User: The target is a Fic/DOC family protein from Legionella.

Target sequence: MLEIFDENHCFSAEDLCNIHELWLGDVYPFAGKYRTVNMEKAGFPFAPAINIAKLMVAFEKEYLSNYTPCHYTDLDELAYALGVVHVEFIIIHPFREGNGRTARLLADLMVMQAKKPPLNYTAIDQTQNPEGFSHYILAIHAGFTGDYSLISSIFKLLIEQSI

Starting binder: QDSNSPYSDFIGYFTPAEVAHFRKVIAEQMEVVKNAGPEERKKAIKFMKVLLSFYANSSRAPDTPEVVDGYLEELKKL

A model of the two together, with the target as the first chain:
């Protein structure tokens, strides 16, 4: 499983389940499995649990298949691709826990495909940079309405700080 | 960020149990690197470096830098 993620891999919804299981496999019995309960956090009305499987299939078709393999050389295009994929995954929120960390690992795998270093998330860390974290939360909220400009700016900053 | 935060699932750091598990993931990937053939080894090293970076950014365990640096030194020998 770990060896199949390379420069030309087109990520799937199943890959996200496998990534989640990788991170949480011994920790939680729900690792790698979509949640069966409805959830809300921080004012985000996450997808109803009964819709998750269908939404993840649509997410794969509309976003994963279009933005991976992630071979963008232009920094604005790369930041946009990372931002759109990140927000659209977070909106669905398919797992009980670990959605943000799964999204971060996916973003690092996409950045590897674009031949850039893995991202350093210090600029949006809640403890180390609470103002940056607040901007990140506002960017996620804007994404709920289809405005990807804020999340793209954040990923552009993260890429620039990693080069 | 702590487990009681309304934002815990957006950015979140590993809990101690998650740290312990991810160290096993890293150790297993290092064995994959060591046992791989020449072409598979190049890909396995790239993935190992992604896992190490993710661990470095997600773990608040005090020995995180020592763990990461130890694996990076092992990779240089290969």
């Amino acid at each position: 499983m770990l060896e199949i993620f390379d420069e030309n891999h087109c990520f799937s919804a199943e890959d996200l389940c496998n990534i989640h299981e990788l991170w949480l496999g011994d920790v939680y019995p729900f690792a790698g499995k979509y949640r069966t309960v409805n959830m809300e956090k921080a004012g985000f009305p996450f997808a109803p649990a009964i819709n998750i499987a269908k939404l993840m299939v649509a997410f794969e078709k509309e976003y994963l298949s279009n933005y991976t393999p992630c071979h963008y050389t232009d920094l604005d295009e790369l930041a946009y691709a990372l931002g759109v994929v990140h927000v659209e995954f977070i909106i669905i929120h398919p797992f009980r826990e670990g959605n943000g960390r799964t999204a971060r690992l996916l973003a690092d795998l996409m950045v590897m495909q674009a031949k850039k270093p893995p991202l350093n998330y210090t600029a949006i860390d809640q403890t180390q940079n609470p103002e940056g974290f607040s901007h990140y939360i506002l960017a996620i909220h804007a994404g709920f309405t289809g405005d990807y400009s804020l999340i793209s700016s954040i990923f552009k900053l993260l890429i620039e700080q990693s080069i | 960020q702590d487990s009681n935060s309304p934002y815990s699932d957006f950015i979140g750091y590993f809990t101690p149990a998650e740290v312990a598990h991810f160290r096993k993931v890293i150790a297993e990937q290092m064995e994959v690197v060591k046992n791989a053939g020449p072409e598979e080894r190049k890909k396995a090293i790239k993935f190992m470096k992604v896992l190490l970076s993710f661990y470095a950014n997600s773990s608040r365990a005090p020995d995180t830098p020592e763990v990461v640096d130890g694996y990076l030194e092992e990779l240089k020998k290969l």

Model: All structures here, and all verdicts on whether a swap strengthens, weakens or preserves binding, are computed rather than measured.

User: Before I order the binder with P6W, F14L and F47W, do they hurt binding?

Model: Yes, predicted binding suffers. In the binder's opening loop, W6 gains packing against target K41, F44 and F46, but L14 only grazes target W23 and R101, where F14 sat snugly. In helix 2, W47 keeps target F5 and trades L109 for L22 and L105. No swap can be blamed individually.

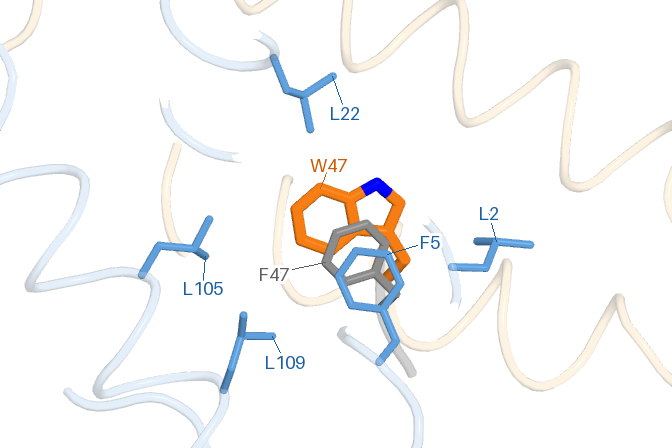
F47W near target F5, L22, L105 and L109, with the old side chain gray, the new one orange and target residues blue. Throughout, dashed lines are the polar contacts of just the one model drawn; the discussion ignores those that don't recur across predictions.

User: Does the Y7F, H21L, F54I mutant show enhanced affinity over the working design?

Model: No, predicted affinity is greatly diminished. In helix 1, H21 hydrogen-bonds to target D26 and the backbone of L22 and G25, which a leucine side chain cannot do. The mutant has no reliable placement, however, so the cause is uncertain.

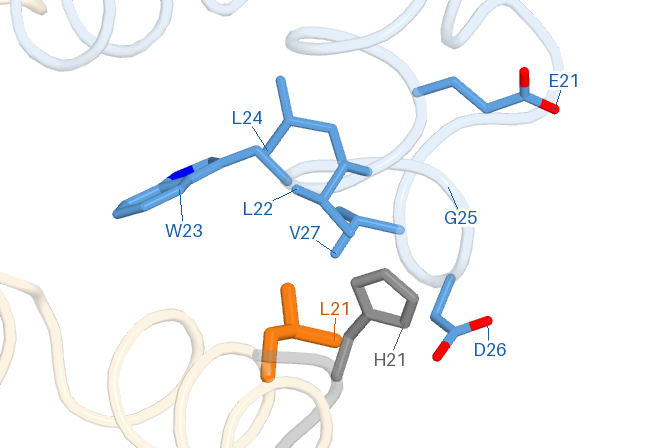
H21L beside target L22, G25 and D26.

User: With E18R, V50A and F54H, does the binder become less sticky?

Model: Yes, it is predicted to be far less sticky, with no dependable bound structure. E18, in helix 1, forms a salt bridge with target R101, so reversing its charge plausibly causes repulsion. The other swaps alter side chains resting on target M112, R101 and L105.

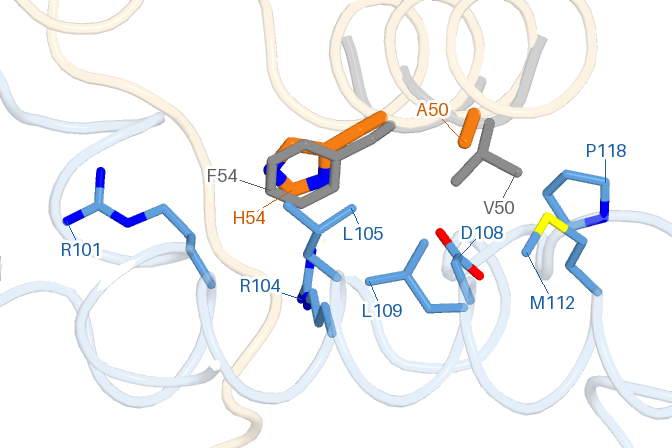
F54H and V50A laid onto the earlier design's pose, near target R101, L105 and M112.

User: Would F14V, V32K and F47Y hurt binding?

Model: Yes, modelled binding suffers. The smaller V14 loses target W23 and only brushes R101, a possible cause. Y47 trades target L109 for L2 and L22, while binder position 32 makes no lasting contact either way.

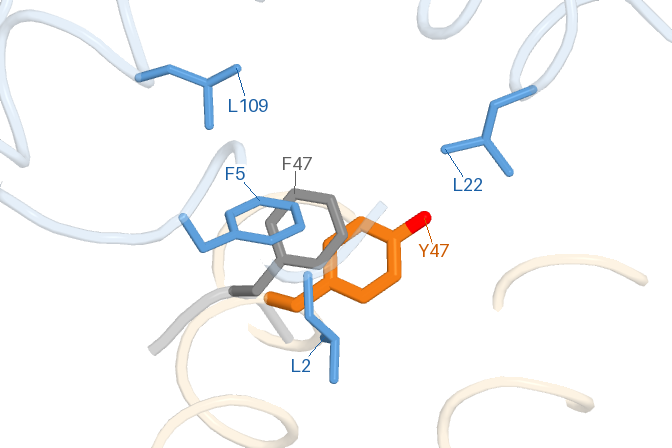
F47Y among target L2, F5, L22 and L109.

User: Is affinity enhanced by F10L, E18Q and F54Y?

Model: No, computed affinity is diminished. Neutral Q18 cannot keep the salt bridge to target R101, which may matter, but the complex is too uncertain to reveal new contacts.

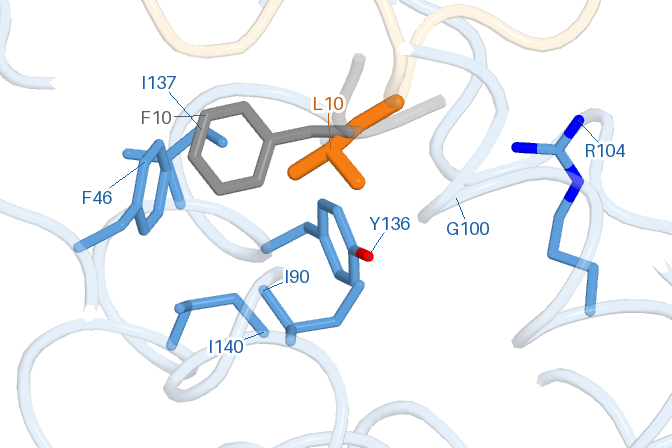
F10L near target F46, I90, Y136 and I137.

User: Does F54H alone make the binder less sticky?

Model: Yes, it is predicted to be less sticky. H54 stays against target R101 and reaches W23, but loses L105. Polar histidine probably suits that leucine surface less well than phenylalanine does.

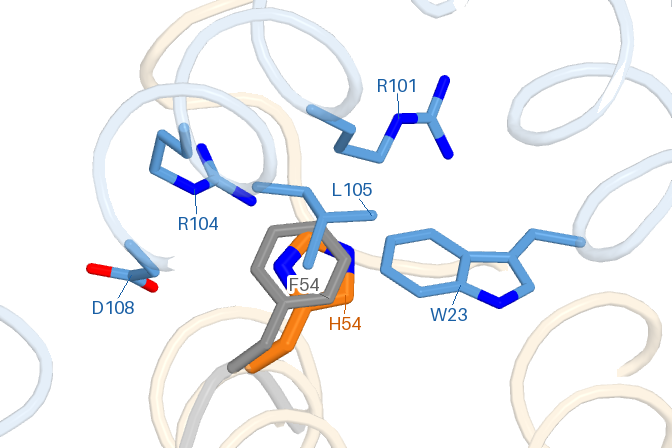
F54H beside target W23, R101 and L105.

User: Before S5G, E18H and R60D go on the order sheet, do they hurt binding?

Model: Yes, predicted binding suffers badly, and no trustworthy pose emerges. S5 hardly meets the target, but E18 and R60 form salt bridges with target R101 and D125. Disrupting those pairings could explain the drop.

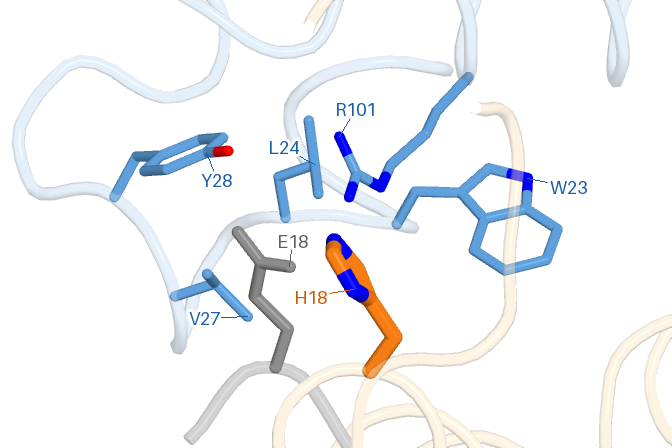
E18H near target V27, Y28 and R101.

User: Does I11Y enhance affinity?

Model: Yes, predicted affinity is enhanced. In the opening loop, I11 lies against target R104, I124, F133 and Y136. Y11 packs against R104, Y121, I124 and D125, hydrogen-bonds to D125, and bonds to R104 through its own backbone. A ring with a hydroxyl seems to suit this partly polar patch. I11Y joins the working design.

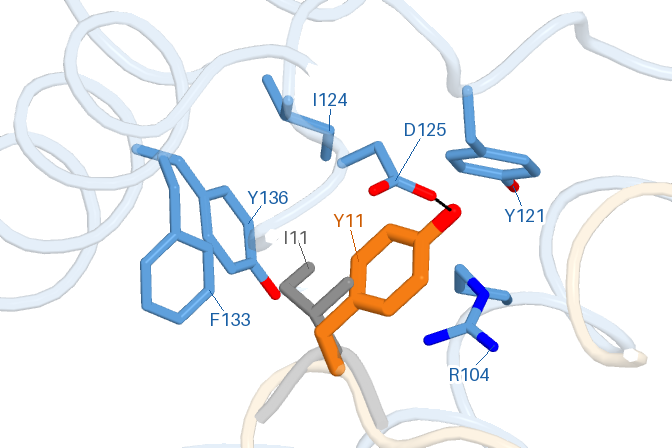
I11Y among target R104, Y121, I124 and D125.

User: With P6E, F10L and Q29M, is the binder less sticky?

Model: No, it is modelled as stickier. In helix 1, M29 reaches target L2 and I4, where Q29 made no stable contact. L10 keeps target I90 and gains F44 but loses much of phenylalanine's packing, and E6 only skims target K41 and A42. The hydrophobic contact from M29 may drive the gain, though it is not isolated. All three swaps carry forward.

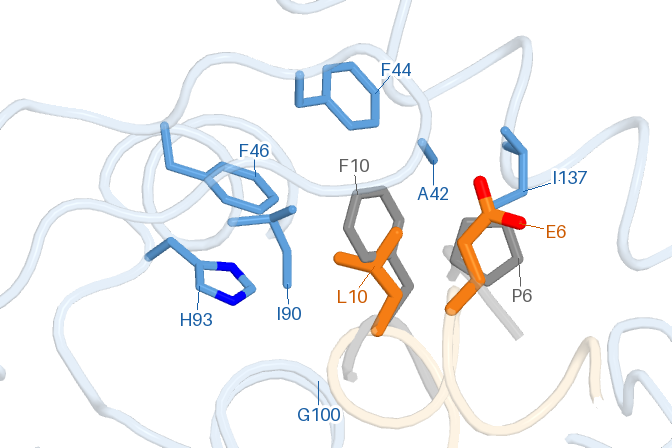
F10L and P6E near target A42, F44, F46 and I90.

User: Would ordering E6D, F22N and F54Y cost me binding?

Model: Yes, predicted binding suffers greatly. Binder D6 gains a backbone hydrogen bond to target K41, N22 still meets target W23, and Y54 bonds to the backbone of target R101. Yet M29 loses target L2 and I4, and L10 loses target F44. The added hydrogen bonds apparently cannot offset poorer hydrophobic packing.

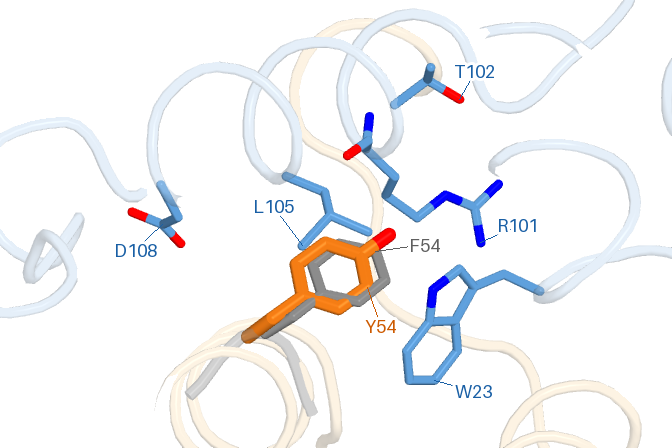
F54Y beside target W23, R101 and L105.

User: Does the L10F, R23K, Y55F mutant show enhanced affinity?

Model: Yes, computed affinity is enhanced. The restored F10 keeps target F44 and I90 and adds F46, F133 and I137. Binder positions 23 and 55 have no persistent target contact before or after, so better filling of this hydrophobic pocket is the likeliest explanation, though unproven. The working design takes all three swaps.

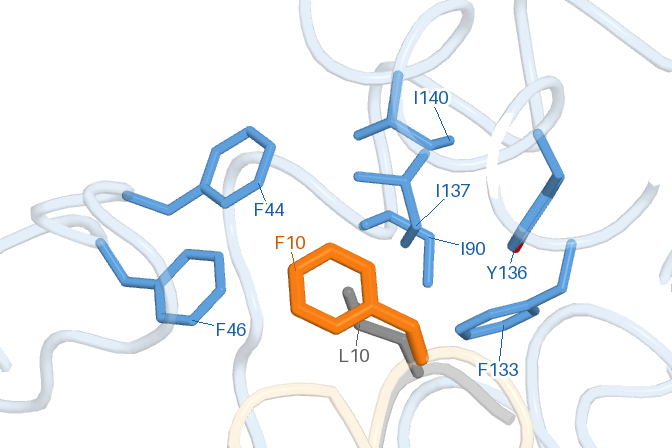
L10F among target F44, F46, I90, F133 and I137.

User: Do F10W, T15V and R60L make it less sticky?

Model: No, it is predicted to be about equally sticky, so the working design stays. W10 retains target F46, I90 and I137 and extends to K41, I140 and H141. Binder position 15 still just brushes target Y28, while L60 gives up the salt bridge to target D125. The swaps may each be tolerated, or their effects may cancel.

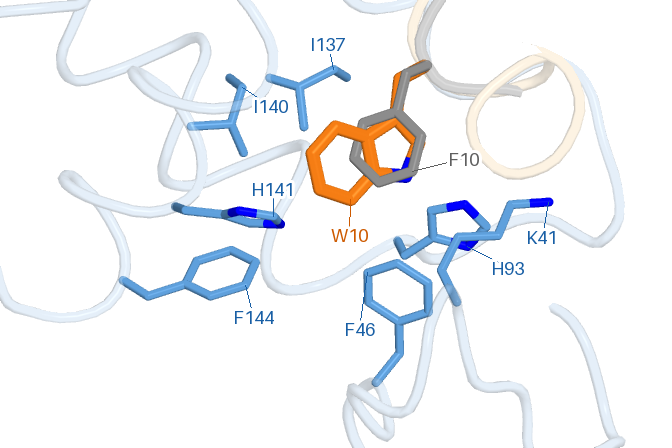
F10W near target F46, I137, I140 and H141.

User: Before I order F10H, V32I and R60A, do they hurt binding?

Model: Yes, modelled binding suffers. H10 no longer holds the pocket, and neighboring D9 loses its hydrogen bond to target H93. I32 picks up target L2, while A60 loses target D125. The previous mutant lost that salt bridge at no net cost, so the polar H10 is the stronger suspect.

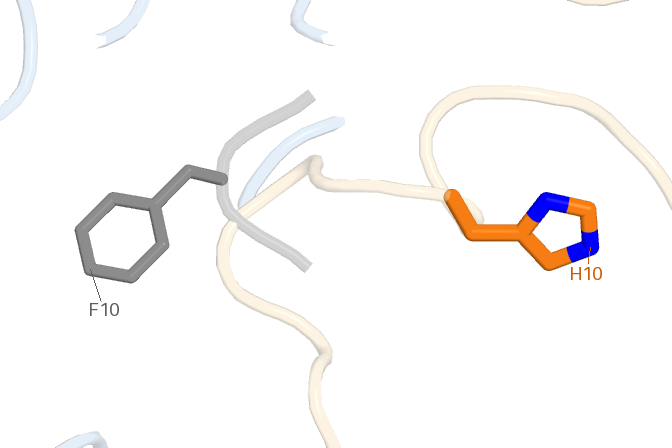
F10H, with the old binder laid onto the new pose and no target residue close enough to draw.

User: Does E18Y enhance affinity over the working design?

Model: No, predicted affinity is sharply diminished. E18 hydrogen-bonds to target Y28 and pairs with R101, whereas the mutant cannot be placed with confidence. A bulky, uncharged ring probably cannot replace that carboxylate.

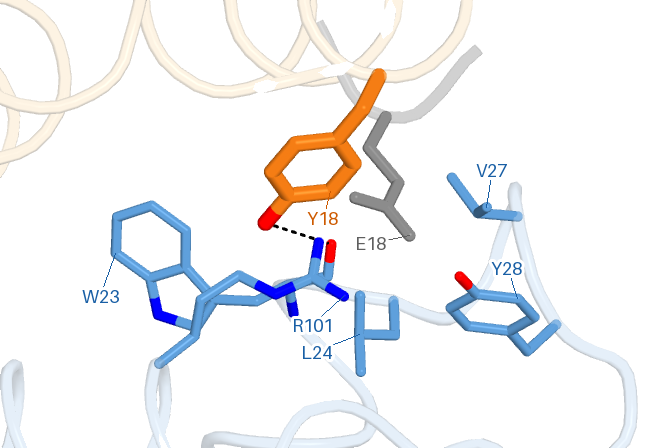
E18Y near target L24, V27, Y28 and R101.

User: With E6Y, F14M and F54L, does the binder lose stickiness?

Model: Yes, it is expected to be far less sticky. Y6 gains packing against target K41, F46 and H93 but drops the bond to the backbone of A42. M14 and L54 both lose target R101, suggesting that the phenylalanine rings against this arginine matter.

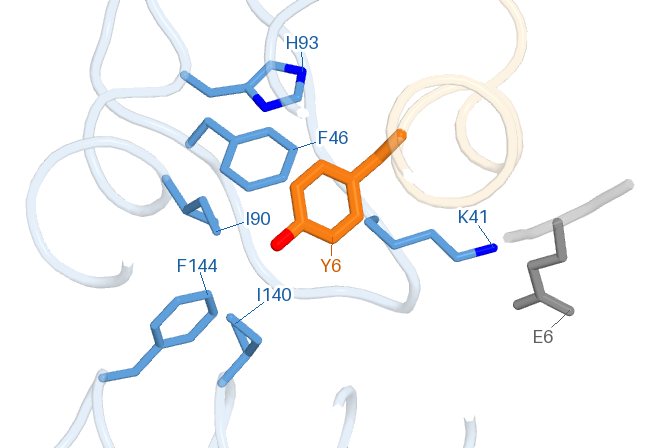
E6Y near target K41, F46 and H93, with the old binder laid onto the new pose.

User: Would E18A alone hurt binding?

Model: Yes, predicted binding suffers severely. A18 keeps only target V27, losing L24, the Y28 hydrogen bond and the R101 salt bridge. With small alanine and large tyrosine both costly, the likely problem is the loss of glutamate's interactions rather than crowding.

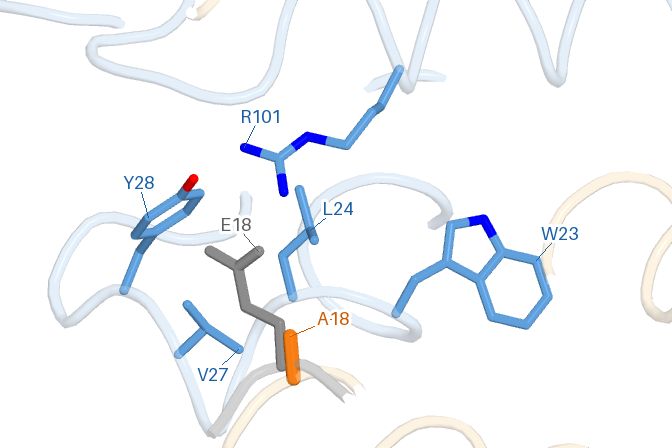
E18A beside target V27, Y28 and R101.

User: Does the H21Q mutant show enhanced affinity?

Model: No, computed affinity is comparable, and the swap is not kept. Q21 preserves packing against target W23, D26 and V27 without histidine's bond to the backbone of L22, so that bond appears dispensable.

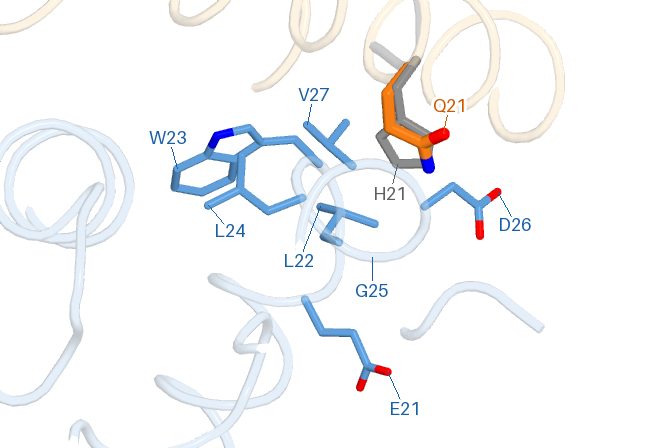
H21Q near target L22, W23, D26 and V27.

User: With H21V, K49L and F54Y, is the binder less sticky?

Model: Yes, it is predicted to be less sticky. V21 touches the same residues as Q21, and binder position 49 still only grazes target P118. Y54 trades target W23 for R104 and bonds to the backbone of R101. The contacts don't settle the cause, though every mutant containing F54Y fares worse.

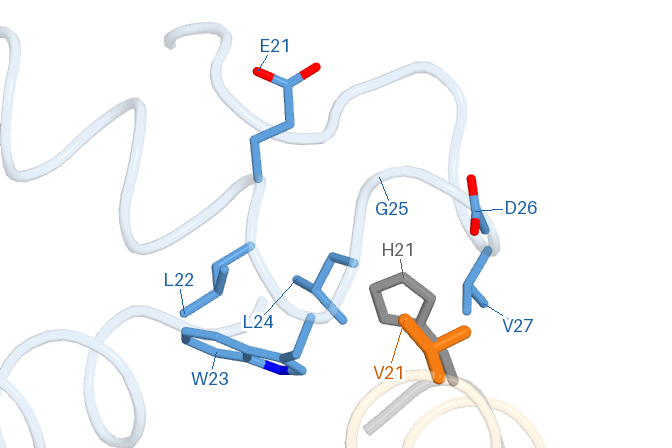
H21V beside target W23, D26 and V27.

User: Which design comes out best overall?

Model: The working design carrying P6E, I11Y, R23K, Q29M and Y55F, with F10 restored. It is predicted to bind far better than the start, and its interface is modelled with confidence.

Final sequence: QDSNSEYSDFYGYFTPAEVAHFKKVIAEMMEVVKNAGPEERKKAIKFMKVLLSFFANSSRAPDTPEVVDGYLEELKKL

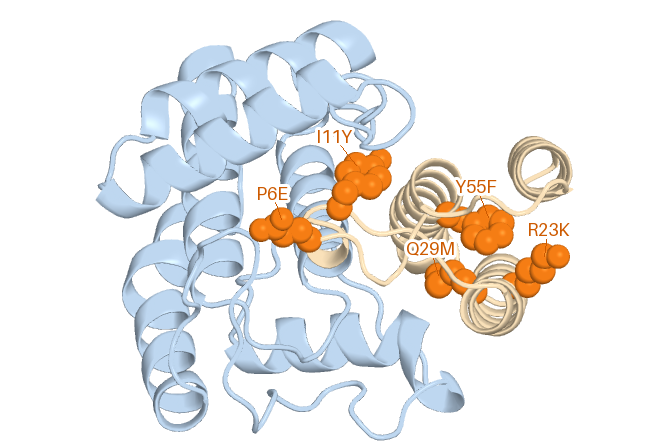
The final complex, with the target pale blue, the binder pale orange and side chains that differ from the start as orange spheres.

User: What does this target want from a binder?

Model: In the binder's opening loop, the predictions favor a large hydrophobic ring at position 10 for the pocket around target F46, I90 and I137, and tyrosine at 11 to combine packing with a hydrogen bond to target D125. Binder D9 and Y13 supply further hydrogen bonds, though neither is varied here.

Around target R101, they favor glutamate at binder position 18 for the salt bridge, with phenylalanines at 54 and probably 14 covering both that arginine and target W23. Binder position 21 accepts histidine or glutamine, and methionine at 29 may help by reaching target L2 and I4.

The predictions argue against replacing binder E18, putting histidine at 54 or, less certainly, at 10, and giving up hydrophobic packing for an extra hydrogen bond.